# Side-chain chemistry at a nanobody interface with a YCII-related protein

The target is a YCII-related domain-containing protein from Dermacoccaceae, or possibly one domain of it. Its site has a charged, helical part (including D14, D18, R21 and R25) and a stretch running from strand into loop (P39 to A45) that offers nonpolar surface and backbone groups.

Target sequence: MAIFTVQYTYTDDDAGRDKLRAEHREYLSGQEGVLLSGPYLDYPAGALIVVRAEDEDALNTVMDADPFYREQLVAERVVREYKPVLGRQSAGFIEE

Starting nanobody: EVQLVESGGGTVQPGGSLRLSCEVSGTDVFIPREGWDRQAPGKQRELVATITLLDKAYYADSVKGRFAISRDKDKNTVYLEMNNLKPEDTAVYYCDVFSISESTLDEANSWGQGTQVTVSS

Co-folded model of the target and the binder:
Amino acid sequence: MAIFTVQYTYTDDDAGRDKLRAEHREYLSGQEGVLLSGPYLDYPAGALIVVRAEDEDALNTVMDADPFYREQLVAERVVREYKPVLGRQSAGFIEE
Amino acid sequence: EVQLVESGGGTVQPGGSLRLSCEVSGTDVFIPREGWDRQAPGKQRELVATITLLDKAYYADSVKGRFAISRDKDKNTVYLEMNNLKPEDTAVYYCDVFSISESTLDEANSWGQGTQVTVSS
């Protein structure tokens, strides 16, 4: 199992995201591999999502089905493999 | 809840100036971004300007150098100063915010009712 950072940059269709936000939140909450998700507070609108998956192909299968991505509300998705080495919460990410 | 009240619209000649105001009120909300959208007749709504908590401003290319967004935190008011106005700036201007509920962490975008800006020659 590997850990990935997934960074979304959203389109300017804020109303579209509001319409799908409940479905999006439910989808991510149902994925055991999603370890952390939250919006960036600055501009452009976006999010950081930290995901555990077997490999990048498995990760992309999960993220492709996210209602925000599926409905083309994400202008750019950047995926990077990540190792949480330091921090008070890092042990929670490396268990498994 | 967030409530937004825009004012300051009107009719001006090309090259004129206007200042829009938006009073922002609400309870149980954190508001990290505030801004202005506009919608011209027959066109899609477009972002005009946005300002963040650290007072960093972002503008659409079509208004850069002519418009300035600012915020008065004591009055809970966001301003858009519009200079060198052109006929293509004619639109309804909407104040908007991105908010996060402090009790539920629910995210939302909210818009006001809009204020008309008309640039006519």

Numbering is sequential along each chain, without an antibody scheme. Substitutions are always in the binder, and each mutant is built on and compared with the current lead, initially the starting nanobody. Every structure here, and every gain, loss or lack of change, is a computational estimate rather than a measurement.

## 1. F30L

Predicted affinity for the target following F30L, with the current lead as reference, is maintained. In CDR1, F30 rests against target L41, which the smaller leucine only grazes. The ring's contact therefore seems to contribute little. With no clear gain, the lead keeps F30.

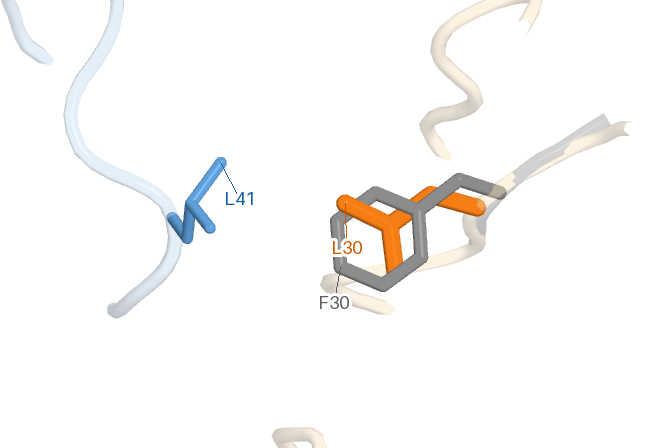
F30L beside target L41, with the old side chain in gray, the new one in orange and target residues in blue. The close-ups each come from a single predicted structure, whose polar contacts are dashed; the discussion ignores those that don't recur across predictions.

## 2. N109Y

My guess, from the modelling, is that N109Y weakens binding. N109 in CDR3 lies against target D14 and D18, hydrogen bonding to D18 through both backbone and side chain. Tyrosine keeps the backbone bond and the D14 contact but loses the close side-chain fit to D18. A small amide probably suits this carboxylate better, and a new bond from binder R33 to the target L41 backbone does not compensate. N109 stays.

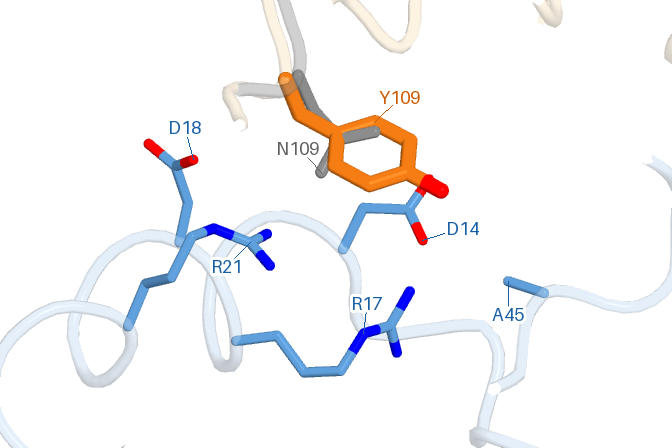
N109Y among target D14, D18 and R21.

## 3. F30V/Y58V/D106T

F30V/Y58V/D106T is worth a look, because it is predicted to impair binding severely. No reliable complex emerges, so we can only consider what is removed: rings that meet target L41 and Y43, and the salt bridge from D106 in CDR3 to target R25. The blame cannot be divided among the substitutions, and none is kept.

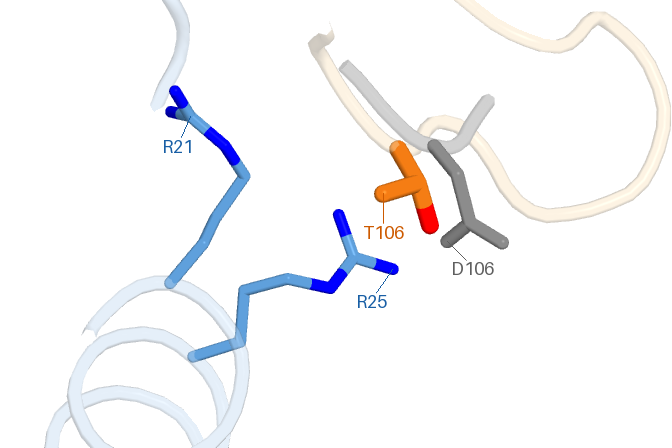
D106T near target R21 and R25.

## 4. R33S

Should R33S be adopted, the target is expected to be held far more weakly. R33 in CDR1 hydrogen bonds to the backbone of target Y40 and D42 while lying along D42, Y43 and A45. The mutant cannot be placed with confidence. Serine is presumably too short to replace either arginine's hydrogen bond donors or its long contact surface, so R33 stays.

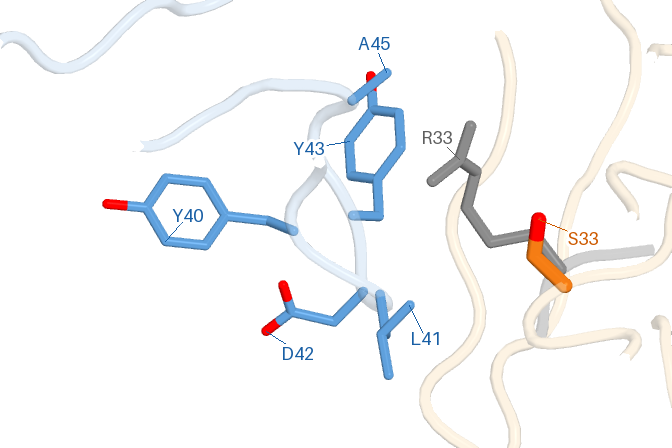
R33S beside the target loop from Y40 to A45.

## 5. T50D

Computed affinity following T50D falls steeply relative to the current lead. T50 in CDR2 sits against target Y43, as do binder L47 and Y58. The mutant has no dependable binding geometry, plausibly because a carboxylate is costly to bury against an aromatic ring. The lead retains threonine.

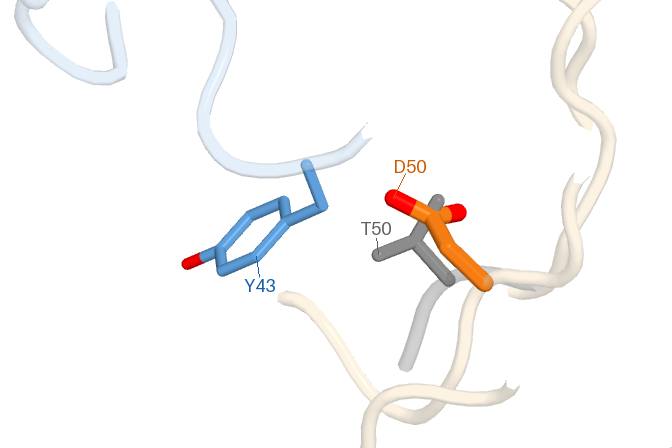
T50D next to target Y43.

## 6. F30L/F98N/E107F

My guess, given the prediction, is that F30L/F98N/E107F greatly weakens binding. In the lead's CDR3, F98 covers target P39 and E107 forms a salt bridge with target R21. The mutant gives up both the ring and the charge, and its placement is uncertain. F30L is neutral alone, so suspicion falls on the other two, separately or together. The set is dropped.

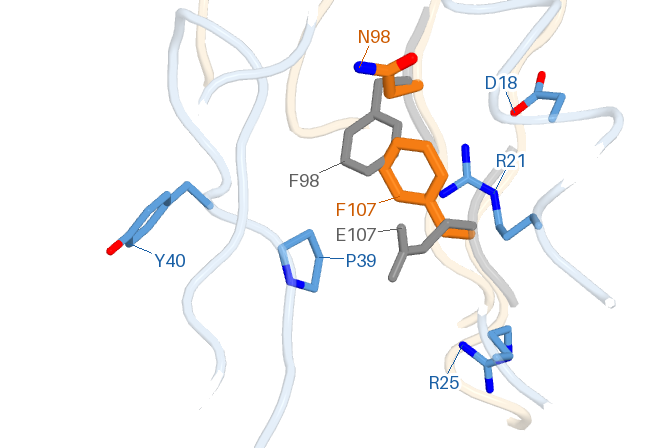
E107F and F98N, overlaid on the lead's pose, near target R21, R25 and P39.

## 7. F98M

F98M deserves a look, because it impairs predicted binding. Methionine still reaches target P39, while binder R33 loses its bond to the target Y40 backbone. Aromatic rings often sit well against proline, and a flexible chain may be a poorer partner or give the surrounding loops less support. The substitution is not kept.

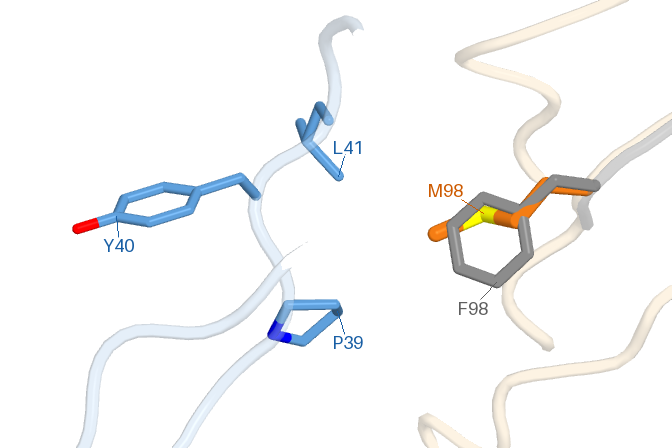
F98M beside target P39, Y40 and L41.

## 8. E107Y

Should E107Y be adopted, the model has the target held more weakly. Tyrosine preserves the backbone hydrogen bond to target R21 and the contacts with R21 and P39, but it cannot form the salt bridge. Nearby, binder N109 loses its side-chain hold on target D18. Filling the space appears insufficient without the negative charge, and E107 stays.

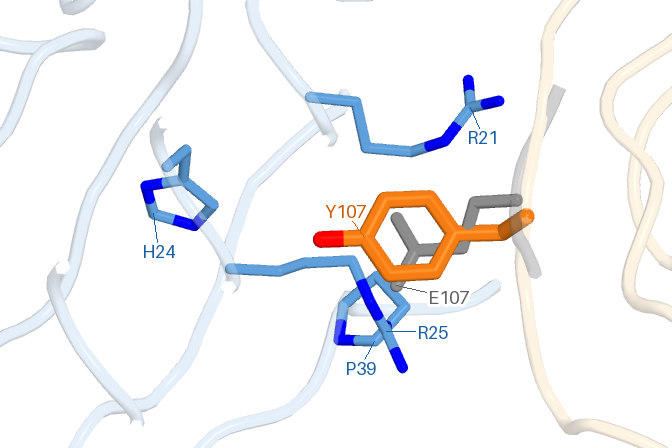
E107Y among target R21, H24, R25 and P39.

## 9. P32E/T52N/Y58F

Predicted affinity following P32E/T52N/Y58F drops far below that of the current lead. The original residues, in CDR1 and CDR2, touch target L41, D42 and Y43, respectively, and the mutant yields no trustworthy complex. Placing glutamate by a leucine, close to acidic D42, could be unfavorable, but this mutant does not isolate that effect. All three are discarded.

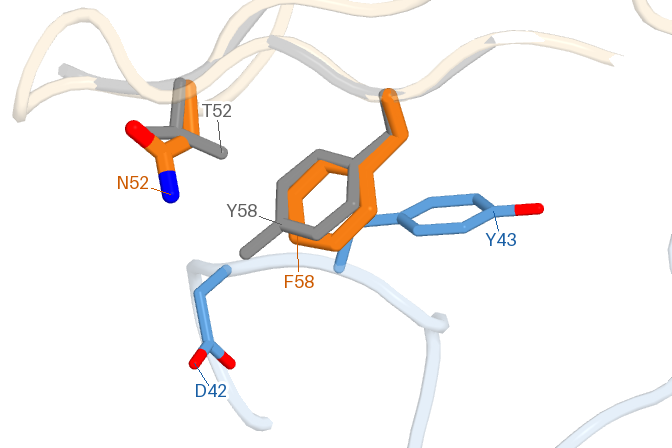
T52N and Y58F, overlaid on the lead's pose, beside target D42 and Y43.

## 10. Y58M

My guess, based on the computation, is that Y58M weakens binding. Methionine at this CDR2 position still meets target Y43, although binder R33 loses its bond to target Y40 and its contact with A45. A broad, rigid ring may complement Y43 better than a narrow chain does. Y58 remains.

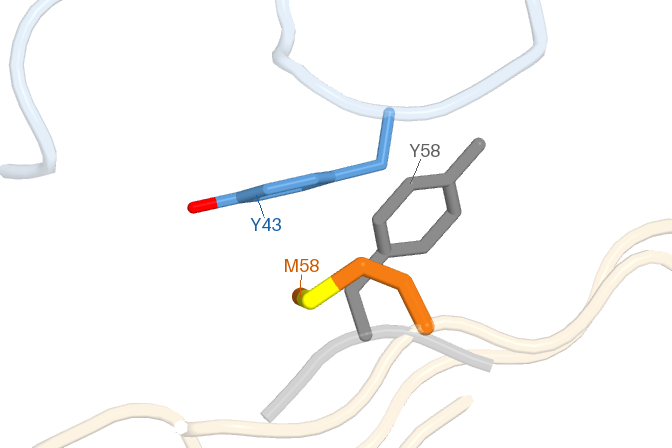
Y58M against target Y43.

## 11. R33M/Y58F/I100M

R33M/Y58F/I100M is worth examining, because it sharply impairs modelled binding. Methionine lacks the donors with which R33 binds the target backbone, Y58F removes a hydroxyl near target Y43, and I100M alters a CDR3 residue at the edge of target P39 and L41. No convincing arrangement is found. R33S makes the loss of arginine a reasonable suspect, without proving it responsible here. The lead is unchanged.

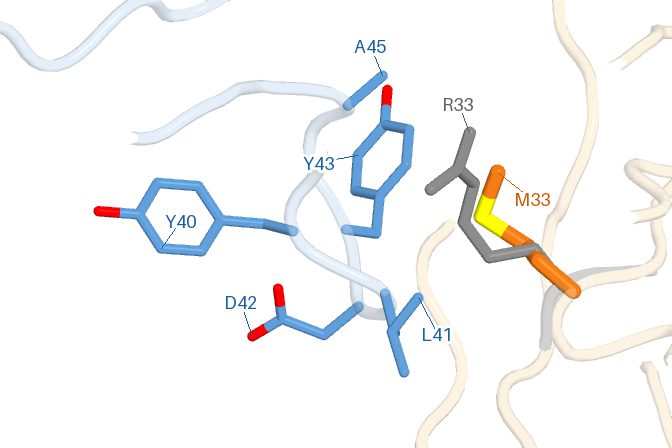
R33M, overlaid on the lead's pose, along target Y40, D42, Y43 and A45.

## 12. I100G

Should I100G be adopted, the predicted hold on the target becomes far weaker. I100 only brushes target P39 and L41, yet the glycine mutant has no well-defined place on the target. Such light contacts do not explain so large a loss. Perhaps the side chain supports CDR3, which glycine would make more flexible. The substitution is rejected.

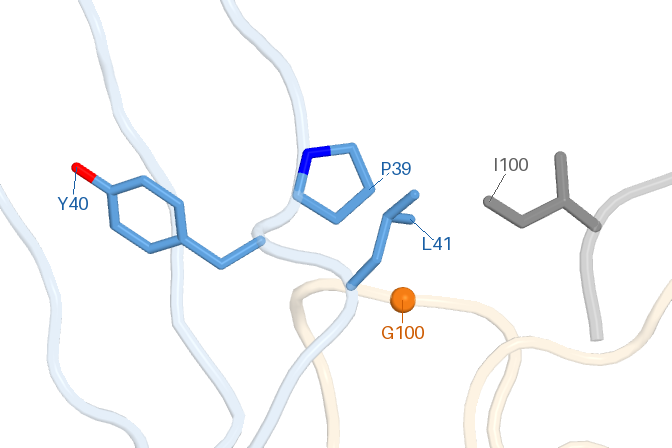
I100G, overlaid on the lead's pose, near target P39, Y40 and L41.

## 13. F98P/A108G/N109S

Computed affinity following F98P/A108G/N109S decreases greatly against the current lead, and the complex becomes uncertain. These CDR3 substitutions remove the ring over target P39, a methyl group near target D18 and the amide that bonds to D18. Proline and glycine also change which shapes the backbone can take. Any of these effects might contribute, and the set is not carried forward.

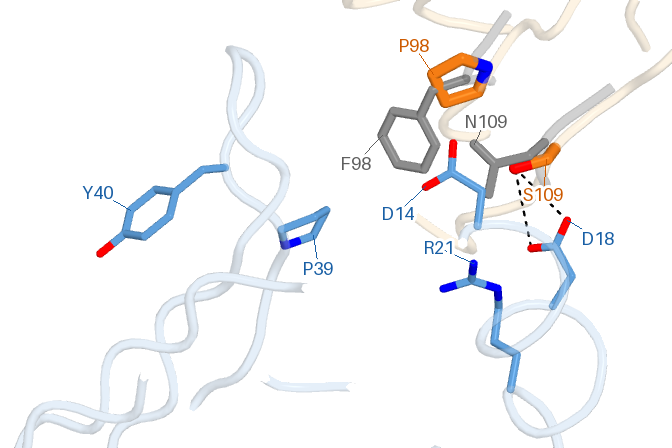
N109S and F98P with target D14, D18, R21 and P39.

## 14. Y58W

My guess, following the model, is that Y58W leaves binding about unchanged. Tryptophan keeps an aromatic face against target Y43. Binder K56 gains a salt bridge to target D42, and binder T104 a backbone hydrogen bond to target R25. Meanwhile, binder T50 leaves Y43, and R33 loses its links to target Y40 and A45.

These shifts may cancel. Since Y58M costs R33 the same contacts and fares worse, the ring may be what matters. The lead keeps Y58.

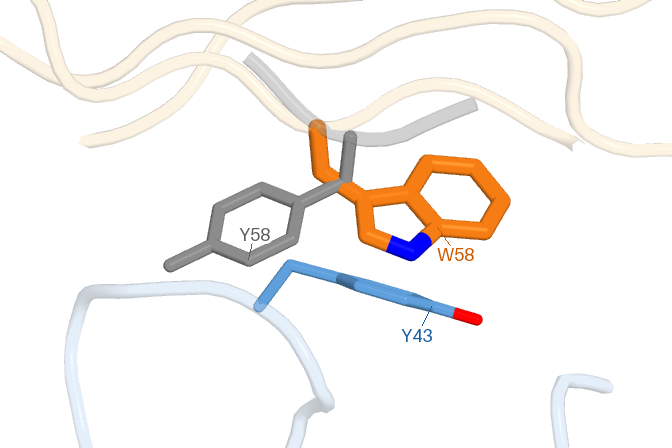
Y58W against target Y43.

## 15. F98Y

F98Y is worth a look, because it improves predicted binding. Tyrosine touches target P39 more lightly than phenylalanine does and makes no new bond to the target, so the contacts do not explain the gain. Unlike methionine, it preserves the ring, and its hydroxyl might help settle the binder's own loops. This mutant becomes the current lead.

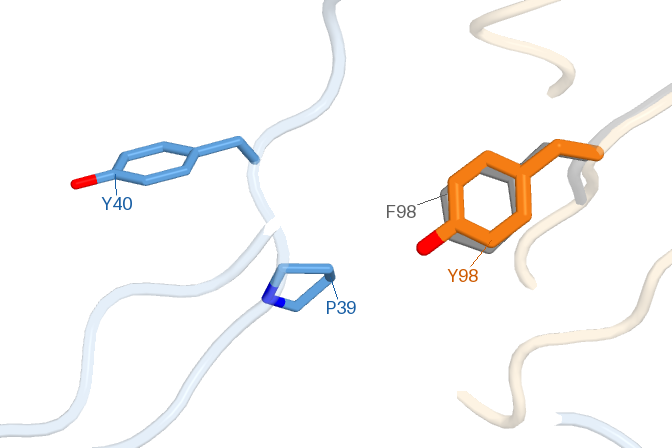
F98Y beside target P39 and Y40.

## 16. F30L/I100M/A108G

Should F30L/I100M/A108G be adopted, the target is expected to be held more tightly. M100 settles against target P39, which isoleucine only skims. L30 has slight contact with target L41, and G108 with target D18 and R21. Binder D96 also comes close to target D14, a potentially repulsive pairing.

Better coverage of P39 is an appealing explanation, but no mutant tests I100M alone. All three substitutions join F98Y in the lead. Notice that each has already appeared in a combination that fares badly.

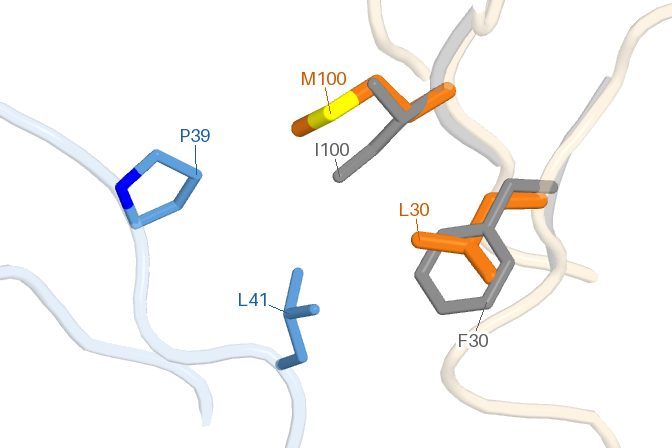
I100M and F30L near target P39 and L41.

## 17. L30H/Y98Q/D106Y

Predicted affinity following L30H/Y98Q/D106Y decreases sharply relative to the current lead. In this lead, the three original residues only graze target L41, P39 and R25, respectively, so direct contacts say little about why no credible complex forms. Losing the ring at 98 or the negative charge near R25 could matter, but the effects are inseparable. The lead stands.

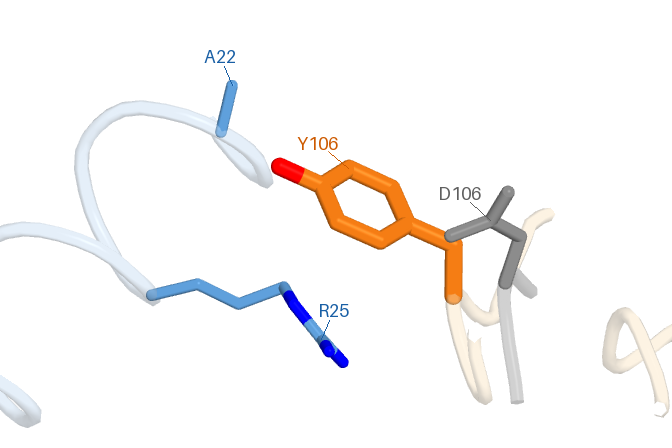
D106Y near target A22 and R25.

## 18. S99W

My guess, from the calculation, is that S99W strengthens binding. Neither serine nor tryptophan at this CDR3 position makes lasting contact with the target, so the interface offers no direct explanation. The large ring may steady the loop in a shape suited to binding. W99 is carried into the lead.

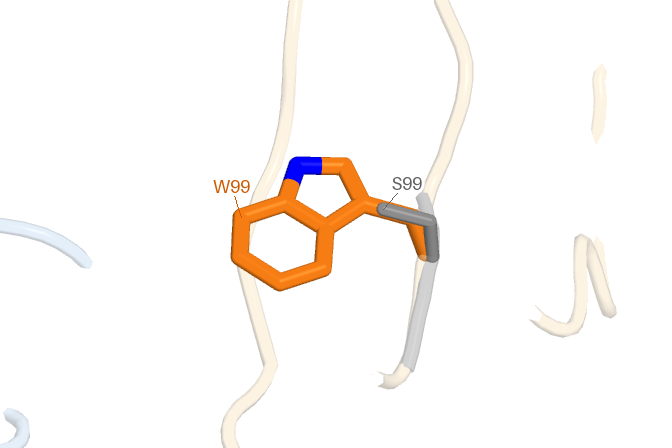
S99W, with no target residue near enough to draw.

## 19. E107N

E107N merits a look, because it impairs computed binding. In the current lead, E107 forms salt bridges with both target R21 and R25. Asparagine still lies against R21, bonds to it through the backbone and hydrogen bonds to R25, but it is shorter and neutral. Together with E107Y, this suggests that the charge itself is valuable. E107 is retained.

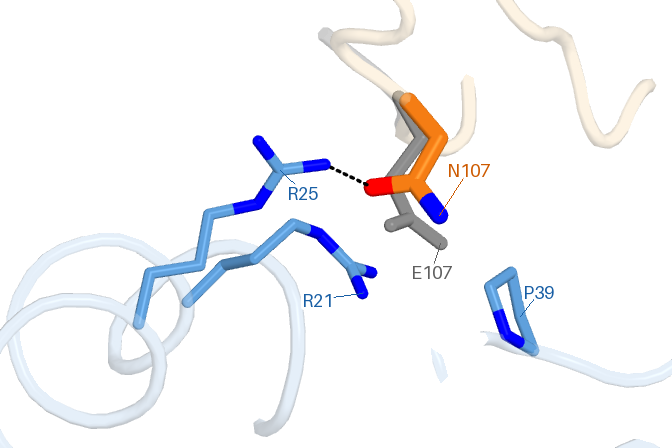
E107N among target R21, R25 and P39.

## The resulting design

The best design overall is mutant 18, carrying F30L/F98Y/S99W/I100M/A108G. Its predicted binding is far better than that of the starting nanobody, and its interface is modelled with confidence.

Final sequence: EVQLVESGGGTVQPGGSLRLSCEVSGTDVLIPREGWDRQAPGKQRELVATITLLDKAYYADSVKGRFAISRDKDKNTVYLEMNNLKPEDTAVYYCDVYWMSESTLDEGNSWGQGTQVTVSS

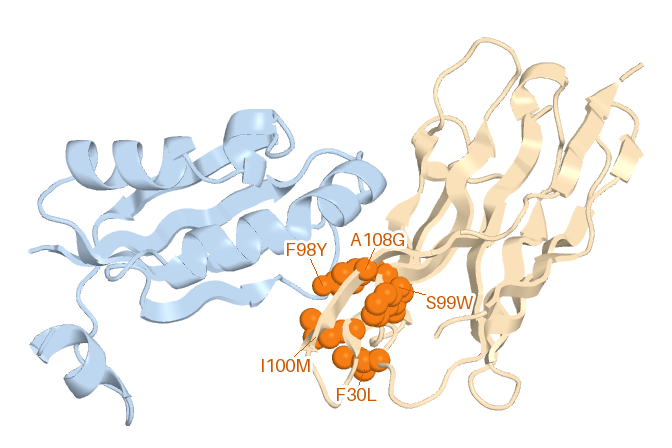
The whole final complex, with the target in pale blue, the binder in pale orange and side chains that differ from the start as orange spheres.

## What this target wants from a binder

Along the target's loop, the predictions favor arginine at binder position 33, long enough to span D42, Y43 and A45 and to bond to the D42 backbone. Target Y43 is best met by uncharged neighbors: binder L47, T50 and a tyrosine or tryptophan at 58. Binder P32 and T52 complete this patch against target L41 and D42, while position 30 accepts leucine or phenylalanine.

On the helical side, the predictions favor complementary charge and compact hydrogen bonding. Binder E107 pairs with target R21 and R25, and R25 also engages binder D106 and the backbone of L105. The amide of binder N109 suits target D18, and framework W111 covers target D14 and A15.

Near target P39, the favored CDR3 has tyrosine at 98, tryptophan at 99 and a substantial nonpolar side chain at 100, with methionine supported only as part of a combination. The gains at 98 and 99 come without added direct contact, so loop shape may matter too.

The predictions argue against shortening R33, putting an acid at 50, neutralizing E107, placing a bulky ring at 109, exchanging the rings at 58 or 98 for methionine, or reducing position 100 to glycine.